# An antibody Fv against a glycosyl hydrolase family 31 domain

A tyrosine on a short strand marks this site, with a proline just before it and an aspartate just beyond. It belongs to a glycosyl hydrolase family 31 C-terminal domain-containing protein from Zoarces viviparus. All structures and binding outcomes here come from prediction, and none has been measured.

Target: MKMFLFEIALWFDSLERKCEVLDTGDPIIRPLWWIANDDEAAYKIDSQFLIGDDLMVAPVLEPGKQERDIYLPAGRWRSYKGEHFDKGPMYLTDYPVDLDEIAFFTWVH

Starting Fv: VH: EVQLQQSGPELEKPGASVKISCKASGYTFTHSAMNWVKQSNGKSLEWIGNIRFKSGKTSYNQKFKGRATLTVDKSSSTAYMQLKSLTSEDSAVYYCAREAEYSTVMAYWGQGTTLTVSS VL: DIQMTQSPASLSASVGETVTITCRASKNIGLLLAWYQQKQGKSPQLLVYNAYYLAEGVPSRFSGSGSGTQFSLKINSLQPEDFGSYYCQHSTIYTSTFGGGTKLEIK

In silico complex, binder last:
Amino acid sequence: MKMFLFEIALWFDSLERKCEVLDTGDPIIRPLWWIANDDEAAYKIDSQFLIGDDLMVAPVLEPGKQERDIYLPAGRWRSYKGEHFDKGPMYLTDYPVDLDEIAFFTWVH
Amino acid sequence: EVQLQQSGPELEKPGASVKISCKASGYTFTHSAMNWVKQSNGKSLEWIGNIRFKSGKTSYNQKFKGRATLTVDKSSSTAYMQLKSLTSEDSAVYYCAREAEYSTVMAYWGQGTTLTVSS
Amino acid sequence: DIQMTQSPASLSASVGETVTITCRASKNIGLLLAWYQQKQGKSPQLLVYNAYYLAEGVPSRFSGSGSGTQFSLKINSLQPEDFGSYYCQHSTIYTSTFGGGTKLEIK
């Protein structure tokens, strides 16, 4: 279970699409509003961020906590647990995250 | 199938406090919030705040911050709203309204509790 | 802070008519808007969420539309049970704001 941090790092490293980032000048780590530029709720969230174009990370920032609230912007999302959230925008209230996990979601458009 | 049963009518004097309860039955889920809504004169709806059941985190309308306190008792599936320093302007019907799981819309509503504050 | 302006404040219509109620947000709220119905003496009930989706059990004669700052609730072919008050609402996990309401009365 401690592999979730390493999975994100490996995904980051396996983004040999790093050439895309270098070519475009766009940052690899981006604010949530990067994919939701007309979304007032996304502008106010600084505890969720993107890696690349479609991977959103929502770490639990409070020590010892095993849940957090998560905002999913408009579109369809797939969680790291394989869950489908197809009716964004939506809020995931008290979303469960084990102590050795980091929650992440793939934007499916 | 979700039912929210609120405590009965309250009659209080200015300066007092009141605590209204809202008991959920019919199912249990933890990934939702309980909202509290004030209805004045049978028309205006004002959001007071919400409390997330699992984390216990709260969010308040600034108008009520410092006077309203939201709590939950998970073992009894009961939410509470306490309102302090009552005035006659607090006379209203108060609703609890529970969100569906992973939502911010108020899918389930209690029957309302009438509060009368008079000298 | 986001303010919701709802119009009309009241409206009279006959059974079988089609009516439209509107709601304007003071800022762009995307699709984060819901509609509620409240019959006299009853609690509010959810009708529409995310501007477009009907809540479970809501008849298809109800429809929501709009995005950003302008939203509408349309009720086709009014039925006797549709008379009452209607409210729009913007909500996030941190805040919620209701419109002023529209009282729909039988003509």

Numbering is sequential along each chain, and antibody residues are marked heavy or light. At the start, heavy CDR-H3 and light CDR-L3 meet target Tyr91, CDR-H2 faces target Asp69 and Asp94, and CDR-L1 and CDR-L2 reach target Pro89.

## Candidate 1

With valine in place of light Ile29 in CDR-L1, the modelled interface is essentially unchanged. Neither side chain keeps a steady contact with the target, so the missing methylene probably matters little. The starting design remains the running best.

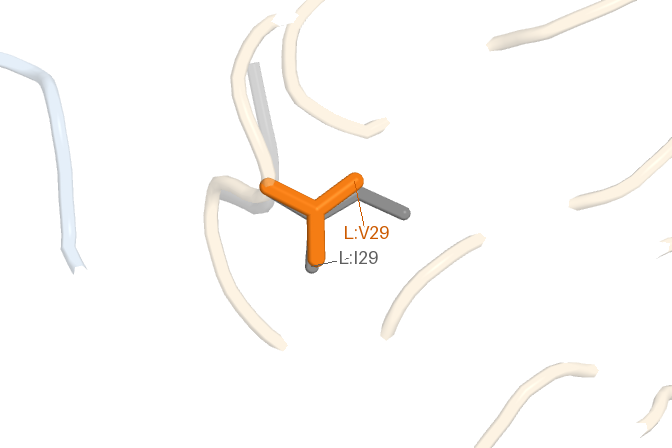
Valine in place of light Ile29, with the old side chain gray and the new orange; target residues, blue in these close-ups, are too distant to appear. Here and below, any dashes link polar atoms that lie close in one sampled model; only those that persist from model to model count as bonds in the text.

## Candidate 2

Leucine in place of heavy Phe53 (CDR-H2), with aspartate in place of light Asn50 (CDR-L2), is predicted to destabilize the complex. Phe53 only grazes target Asp94, whereas Asn50 hydrogen-bonds to the backbone of target Lys87 and Pro89. Aspartate lacks the amide donor, a plausible cost, but the model settles on no reliable pose to check.

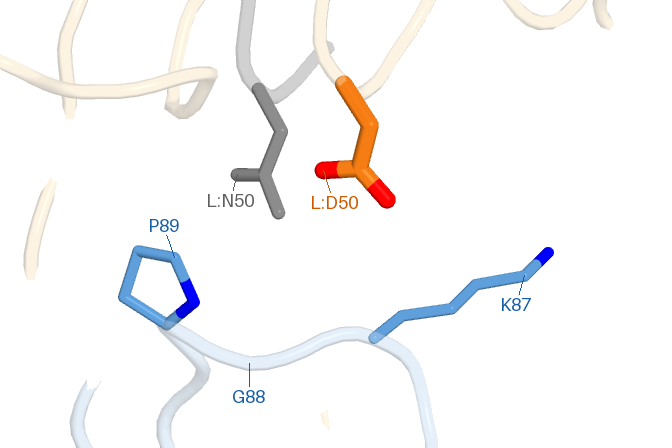
Aspartate in place of light Asn50, beside target Lys87, Gly88 and Pro89.

## Candidate 3

This candidate has asparagine in place of heavy Ser55 and aspartate in place of heavy Lys57, both in CDR-H2, plus alanine in place of light framework Tyr49. The modelled interface deteriorates, leaving the docking uncertain. In the running best, Ser55 hydrogen-bonds to target Asp94, Lys57 forms a salt bridge with target Glu62, and Tyr49 brushes target Lys87. Reversing a charge beside acidic residues is the likeliest culprit, though it is not tested alone.

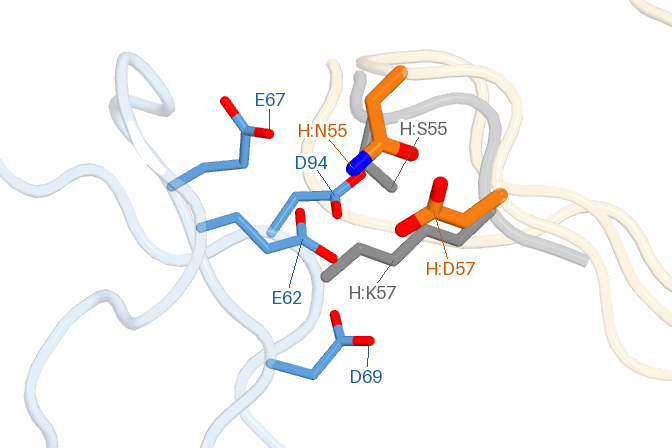
Asparagine in place of heavy Ser55 and aspartate in place of heavy Lys57, laid onto the earlier pose near target Glu62, Glu67, Asp69 and Asp94.

## Candidate 4

Valine in place of light Leu31, isoleucine in place of light Leu32 and arginine in place of light Tyr49 are together predicted to destabilize the complex. Both CDR-L1 leucines rest against target Pro89, and beta-branched replacements may fit its ring less well. Arginine also brings positive charge near target Lys87. No dependable pose emerges to distinguish these explanations.

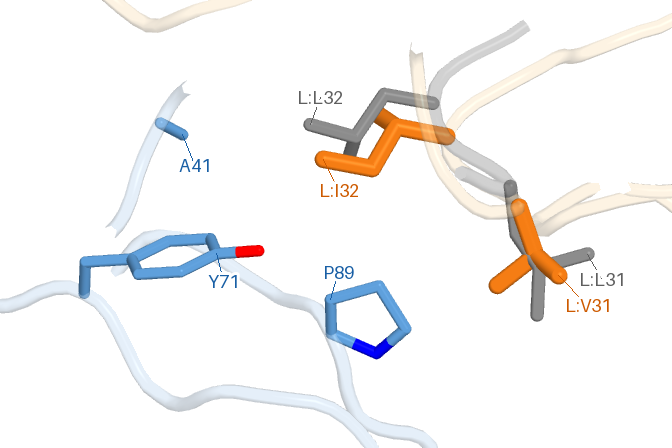
Valine in place of light Leu31 and isoleucine in place of light Leu32, near target Ala41, Tyr71 and Pro89.

## Candidate 5

With histidine in place of heavy Lys54 (CDR-H2) and leucine in place of heavy Tyr102 (CDR-H3), the modelled interface deteriorates. Lys54 lies against target Asp94 and bonds to it through the backbone, while Tyr102 packs against target Phe85, Leu92 and Tyr95. Leucine may be too small for that patch, but the candidate cannot be placed with confidence.

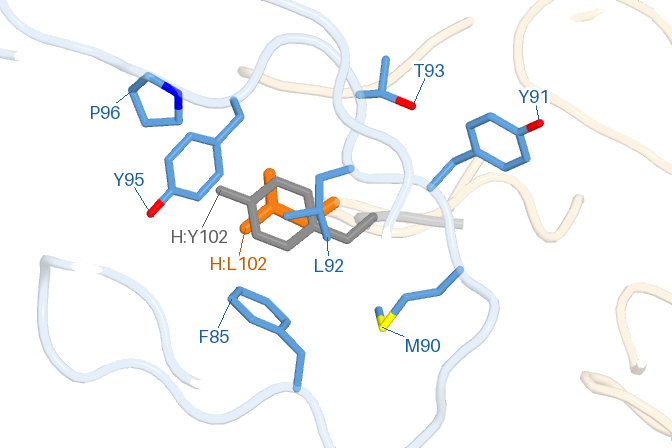
Leucine in place of heavy Tyr102, among target residues including Phe85, Met90, Leu92 and Tyr95.

## Candidate 6

Proline in place of heavy Ala33 (CDR-H1), asparagine in place of heavy Ser103 (CDR-H3) and histidine in place of light Asn28 (CDR-L1) are predicted to stabilize the complex. All three enter the running best.

Where Asn28 only skims target Asp38 and Glu40, His28 packs against the first and makes a main-chain hydrogen bond with the second. Light Gly30 gains a similar bond to Asp38. Pro33, like the alanine, scarcely reaches target Thr93, and Asn103 loses the serine's backbone bond to target Tyr91. Heavy Arg52 gains a salt bridge to target Asp94, while heavy His31 loses its bond there. The new CDR-L1 anchorage may explain the gain, but no mutation can be credited alone.

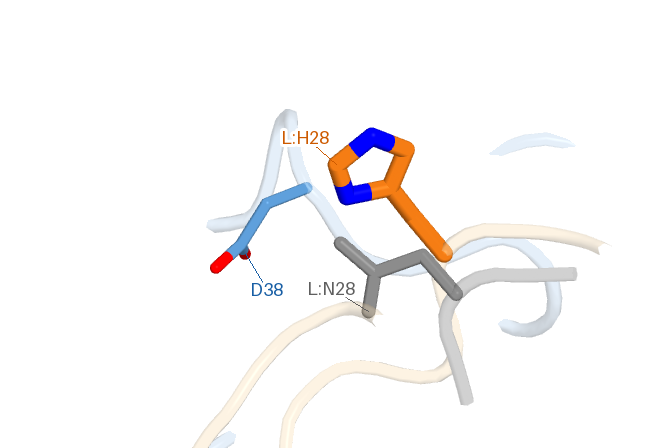
Histidine in place of light Asn28, beside target Asp38.

## Candidate 7

The modelled interface deteriorates with valine in place of light Leu31 and histidine in place of light Asn50. Both newcomers still touch target Pro89, and His50 keeps the bond to its backbone. The bond to target Lys87 goes, however, as does light Tyr53's packing there. Asparagine's amide seems better shaped to bridge this loop, although valine may contribute to the loss.

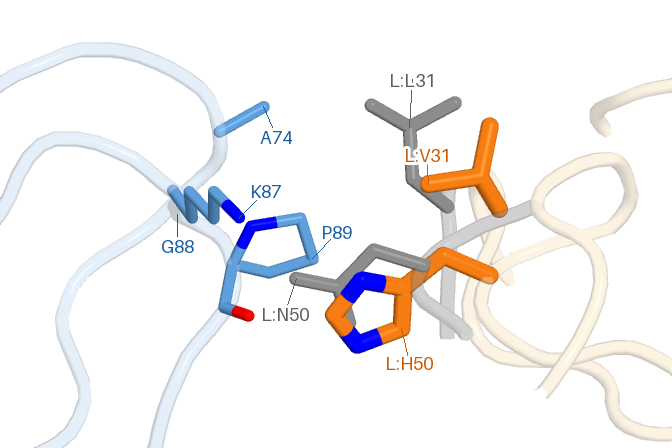
Valine in place of light Leu31 and histidine in place of light Asn50, near target Ala74, Lys87, Gly88 and Pro89.

## Candidate 8

Alanine in place of light Leu32, with lysine in place of light Ser91 (CDR-L3), is predicted to destabilize the complex severely. Leu32 now nestles against target Tyr71, Pro89 and Tyr91, while Ser91 is at the edge of contact with Tyr91. No credible pose survives, perhaps because alanine leaves a gap and lysine puts bulk and charge beside it.

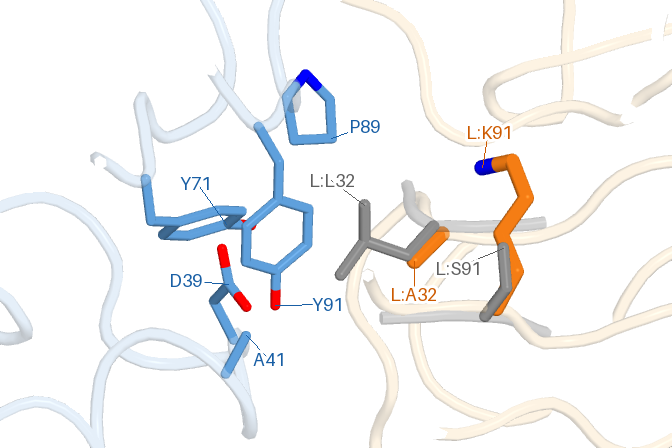
Alanine in place of light Leu32 and lysine in place of light Ser91, near target Tyr71, Pro89 and Tyr91.

## Candidate 9

With only glutamate in place of light Leu32, the modelled interface deteriorates sharply and the pose becomes unreliable. A carboxylate among the three target rings that leucine touches would shed water with little in return, and target Asp39 is nearby. This position appears to need a well-fitted nonpolar side chain.

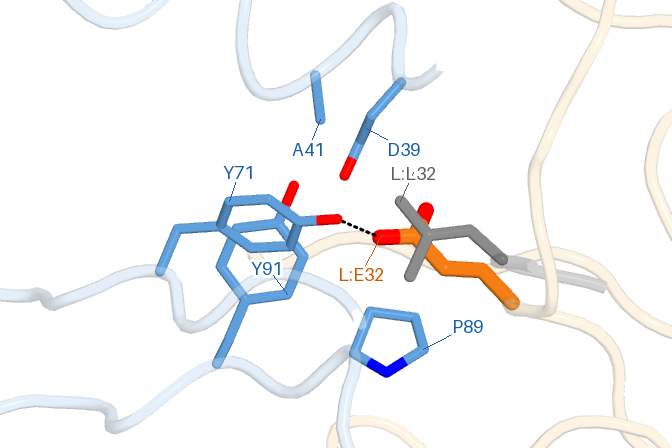
Glutamate in place of light Leu32, near target Asp39, Tyr71, Pro89 and Tyr91.

## Candidate 10

Serine in place of heavy His31 (CDR-H1) and asparagine in place of heavy Arg52 (CDR-H2) are predicted to destabilize the complex greatly, leaving no trustworthy pose. His31 is by now a marginal contact, but Arg52 forms salt bridges with target Asp69 and Asp94. A short, neutral amide can replace neither, which probably accounts for much of the loss.

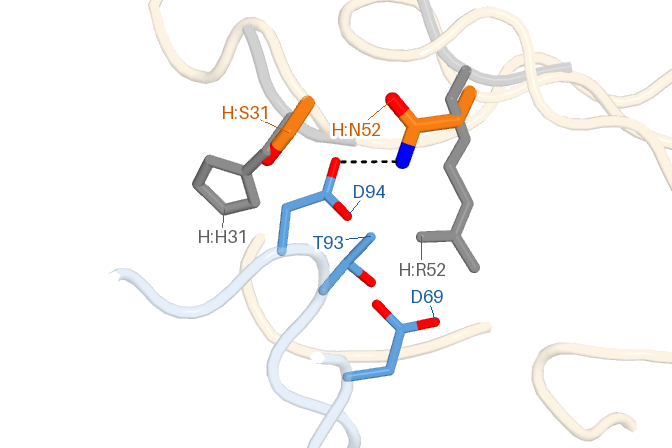
Serine in place of heavy His31 and asparagine in place of heavy Arg52, near target Asp69, Thr93 and Asp94.

## Candidate 11

Here glutamine in place of heavy Tyr102 joins two CDR-L3 mutations, proline in place of light Ile93 and leucine in place of light Tyr94. The modelled interface deteriorates. Tyr102 covers target Phe85, Met90 and Leu92, Ile93 lies against target Asp69 and Tyr91, and Tyr94 just reaches Asp69. Packing could suffer in both loops, but the docking is too uncertain to tell.

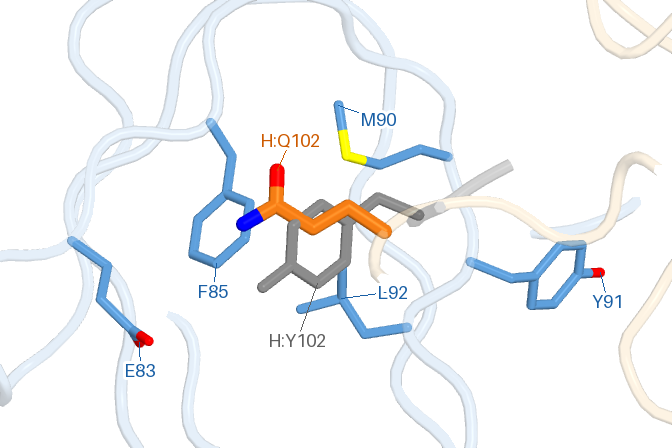
Glutamine in place of heavy Tyr102, near target Phe85, Met90, Tyr91 and Leu92.

## Candidate 12

Arginine in place of heavy Tyr102, isoleucine in place of light Leu32 and proline in place of light Thr92 (CDR-L3) are predicted to destabilize the complex. Arg102 finds a salt bridge with target Glu83 and a bond to the backbone of target His84. It keeps target Phe85 but gives up Met90, Leu92 and the main-chain bond with Tyr91. Ile32 loses target Tyr71, while Pro92 packs on Tyr91 as threonine does. Both CDR-L1 backbone bonds also vanish, so the new polar contacts apparently fail to repay the losses.

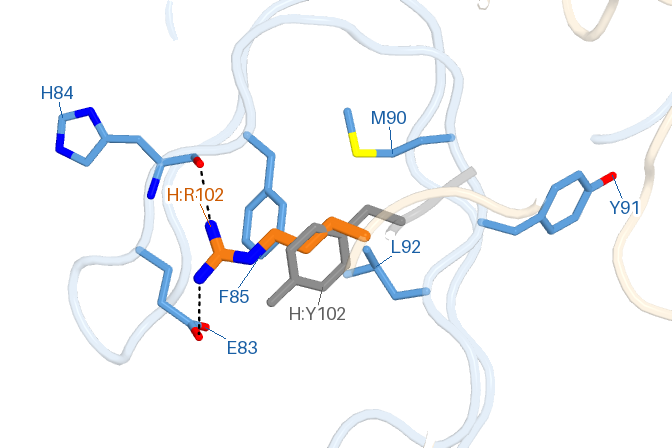
Arginine in place of heavy Tyr102, near target Glu83, His84, Phe85, Met90 and Leu92.

## Candidate 13

With asparagine in place of heavy Ser55 and valine in place of light Ile29, the modelled interface improves, and both join the running best. Ser55 no longer has a steady partner, whereas the longer Asn55 hydrogen-bonds to target Asp94. Val29 only skirts target Asp38, Asp39 and Glu40, and light Tyr94 gains a bond to target Asp69. Valine's neutrality in candidate 1 points toward asparagine, though the background has since changed.

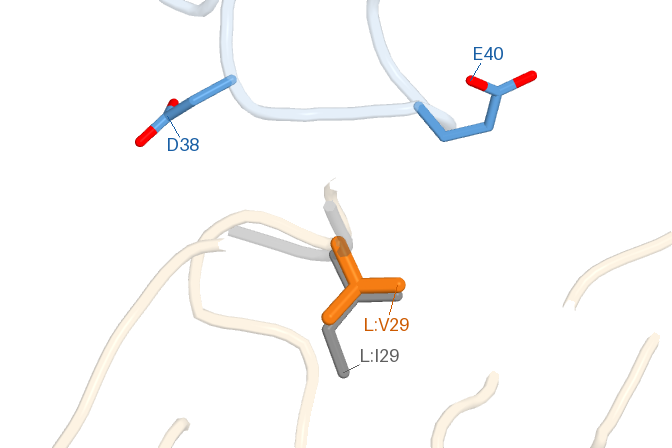
Valine in place of light Ile29, near target Asp38 and Glu40.

## Candidate 14

Leucine in place of heavy Thr104 (CDR-H3) and isoleucine in place of light Asn50 are predicted to destabilize the complex. Leu104 retains threonine's contact with target Tyr91. Ile50 lies along target Lys87, Gly88 and Pro89 but forfeits both hydrogen bonds. As in candidates 2 and 7, this suggests that the exposed backbone prefers an amide partner.

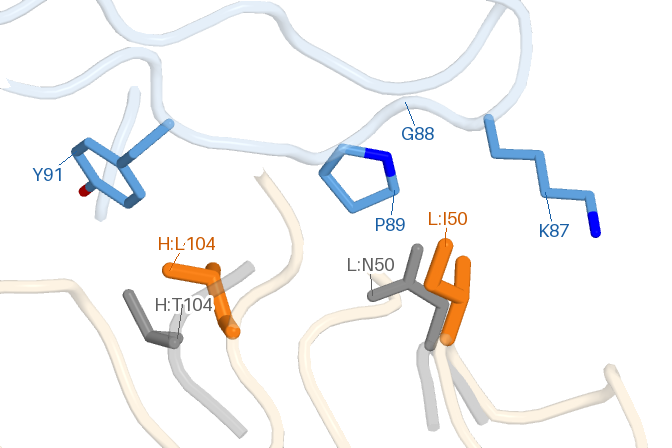
Leucine in place of heavy Thr104 and isoleucine in place of light Asn50, near target Lys87, Gly88, Pro89 and Tyr91.

## Candidate 15

With isoleucine in place of light Gly30 in CDR-L1, the modelled interface deteriorates drastically and no convincing pose remains. Glycine's main chain bonds directly to that of target Asp38. A branched side chain probably blocks so close an approach or distorts the loop.

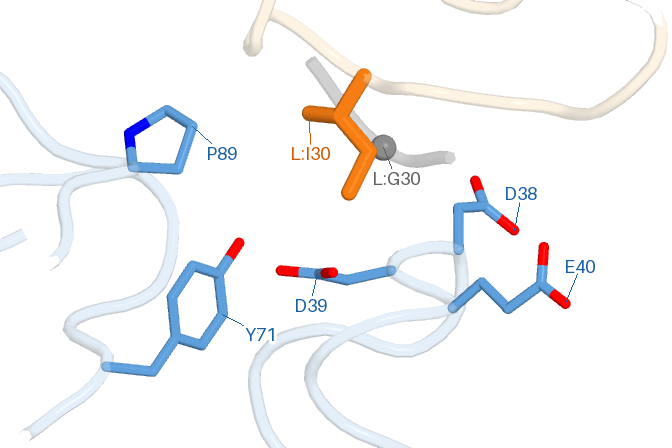
Isoleucine in place of light Gly30, near target Asp38, Asp39, Glu40 and Tyr71.

## Candidate 16

Histidine in place of heavy Asn103 is predicted to stabilize the complex strongly, and the candidate becomes the running best. Asn103 makes only glancing contact with target Pro89 and Tyr91. His103 packs against target Lys87 and hydrogen-bonds to the Pro89 backbone, so imidazole seems to supply both reach and a well-placed donor. The gain comes despite light Leu32 losing target Tyr91 and light Tyr94 losing its bond to target Asp69.

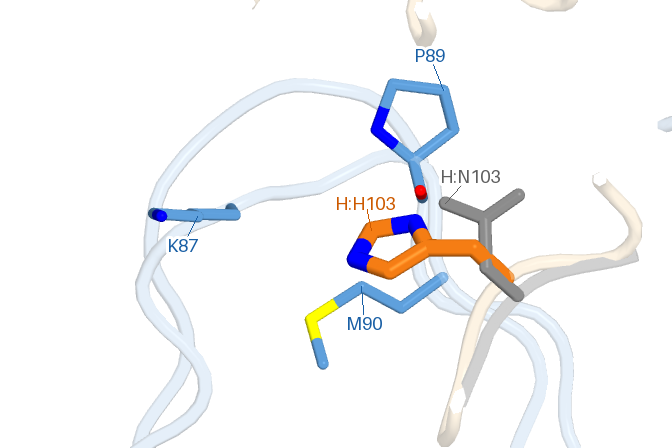
Histidine in place of heavy Asn103, beside target Lys87, Pro89 and Met90.

## What the target wants

Candidate 16 is the best overall, with a confidently modelled interface and far better predicted binding than the start. It carries heavy Pro33, Asn55 and His103, and light His28 and Val29.

Final Fv: VH: EVQLQQSGPELEKPGASVKISCKASGYTFTHSPMNWVKQSNGKSLEWIGNIRFKNGKTSYNQKFKGRATLTVDKSSSTAYMQLKSLTSEDSAVYYCAREAEYHTVMAYWGQGTTLTVSS VL: DIQMTQSPASLSASVGETVTITCRASKHVGLLLAWYQQKQGKSPQLLVYNAYYLAEGVPSRFSGSGSGTQFSLKINSLQPEDFGSYYCQHSTIYTSTFGGGTKLEIK

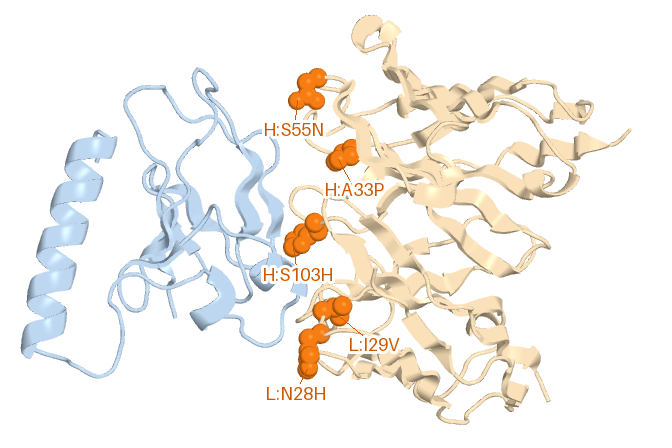
The final complex, with the target pale blue, the binder pale orange and side chains that differ from the start as orange spheres.

The predictions favor hydrogen-bond donors, heavy His103 and light Asn50, facing the target backbone at Lys87 and Pro89. They favor nonpolar cover nearby: light Leu32 against target Tyr71 and Pro89, and heavy Tyr102 across target Phe85, Met90 and Leu92. Heavy Thr104 and light Thr92 and Ile93 surround target Tyr91. The target's acidic Asp69 and Asp94 suit heavy Arg52, supported by heavy Asn55, while its Asp38 and Glu40 pair with the main chain of light Gly30 and His28.

The clearest things to avoid are bulk at light 30 and negative charge at light 32, each tested alone. Replacing heavy Arg52, heavy Tyr102 or light Asn50 also looks unfavorable in the models, though that evidence comes only from combined mutations.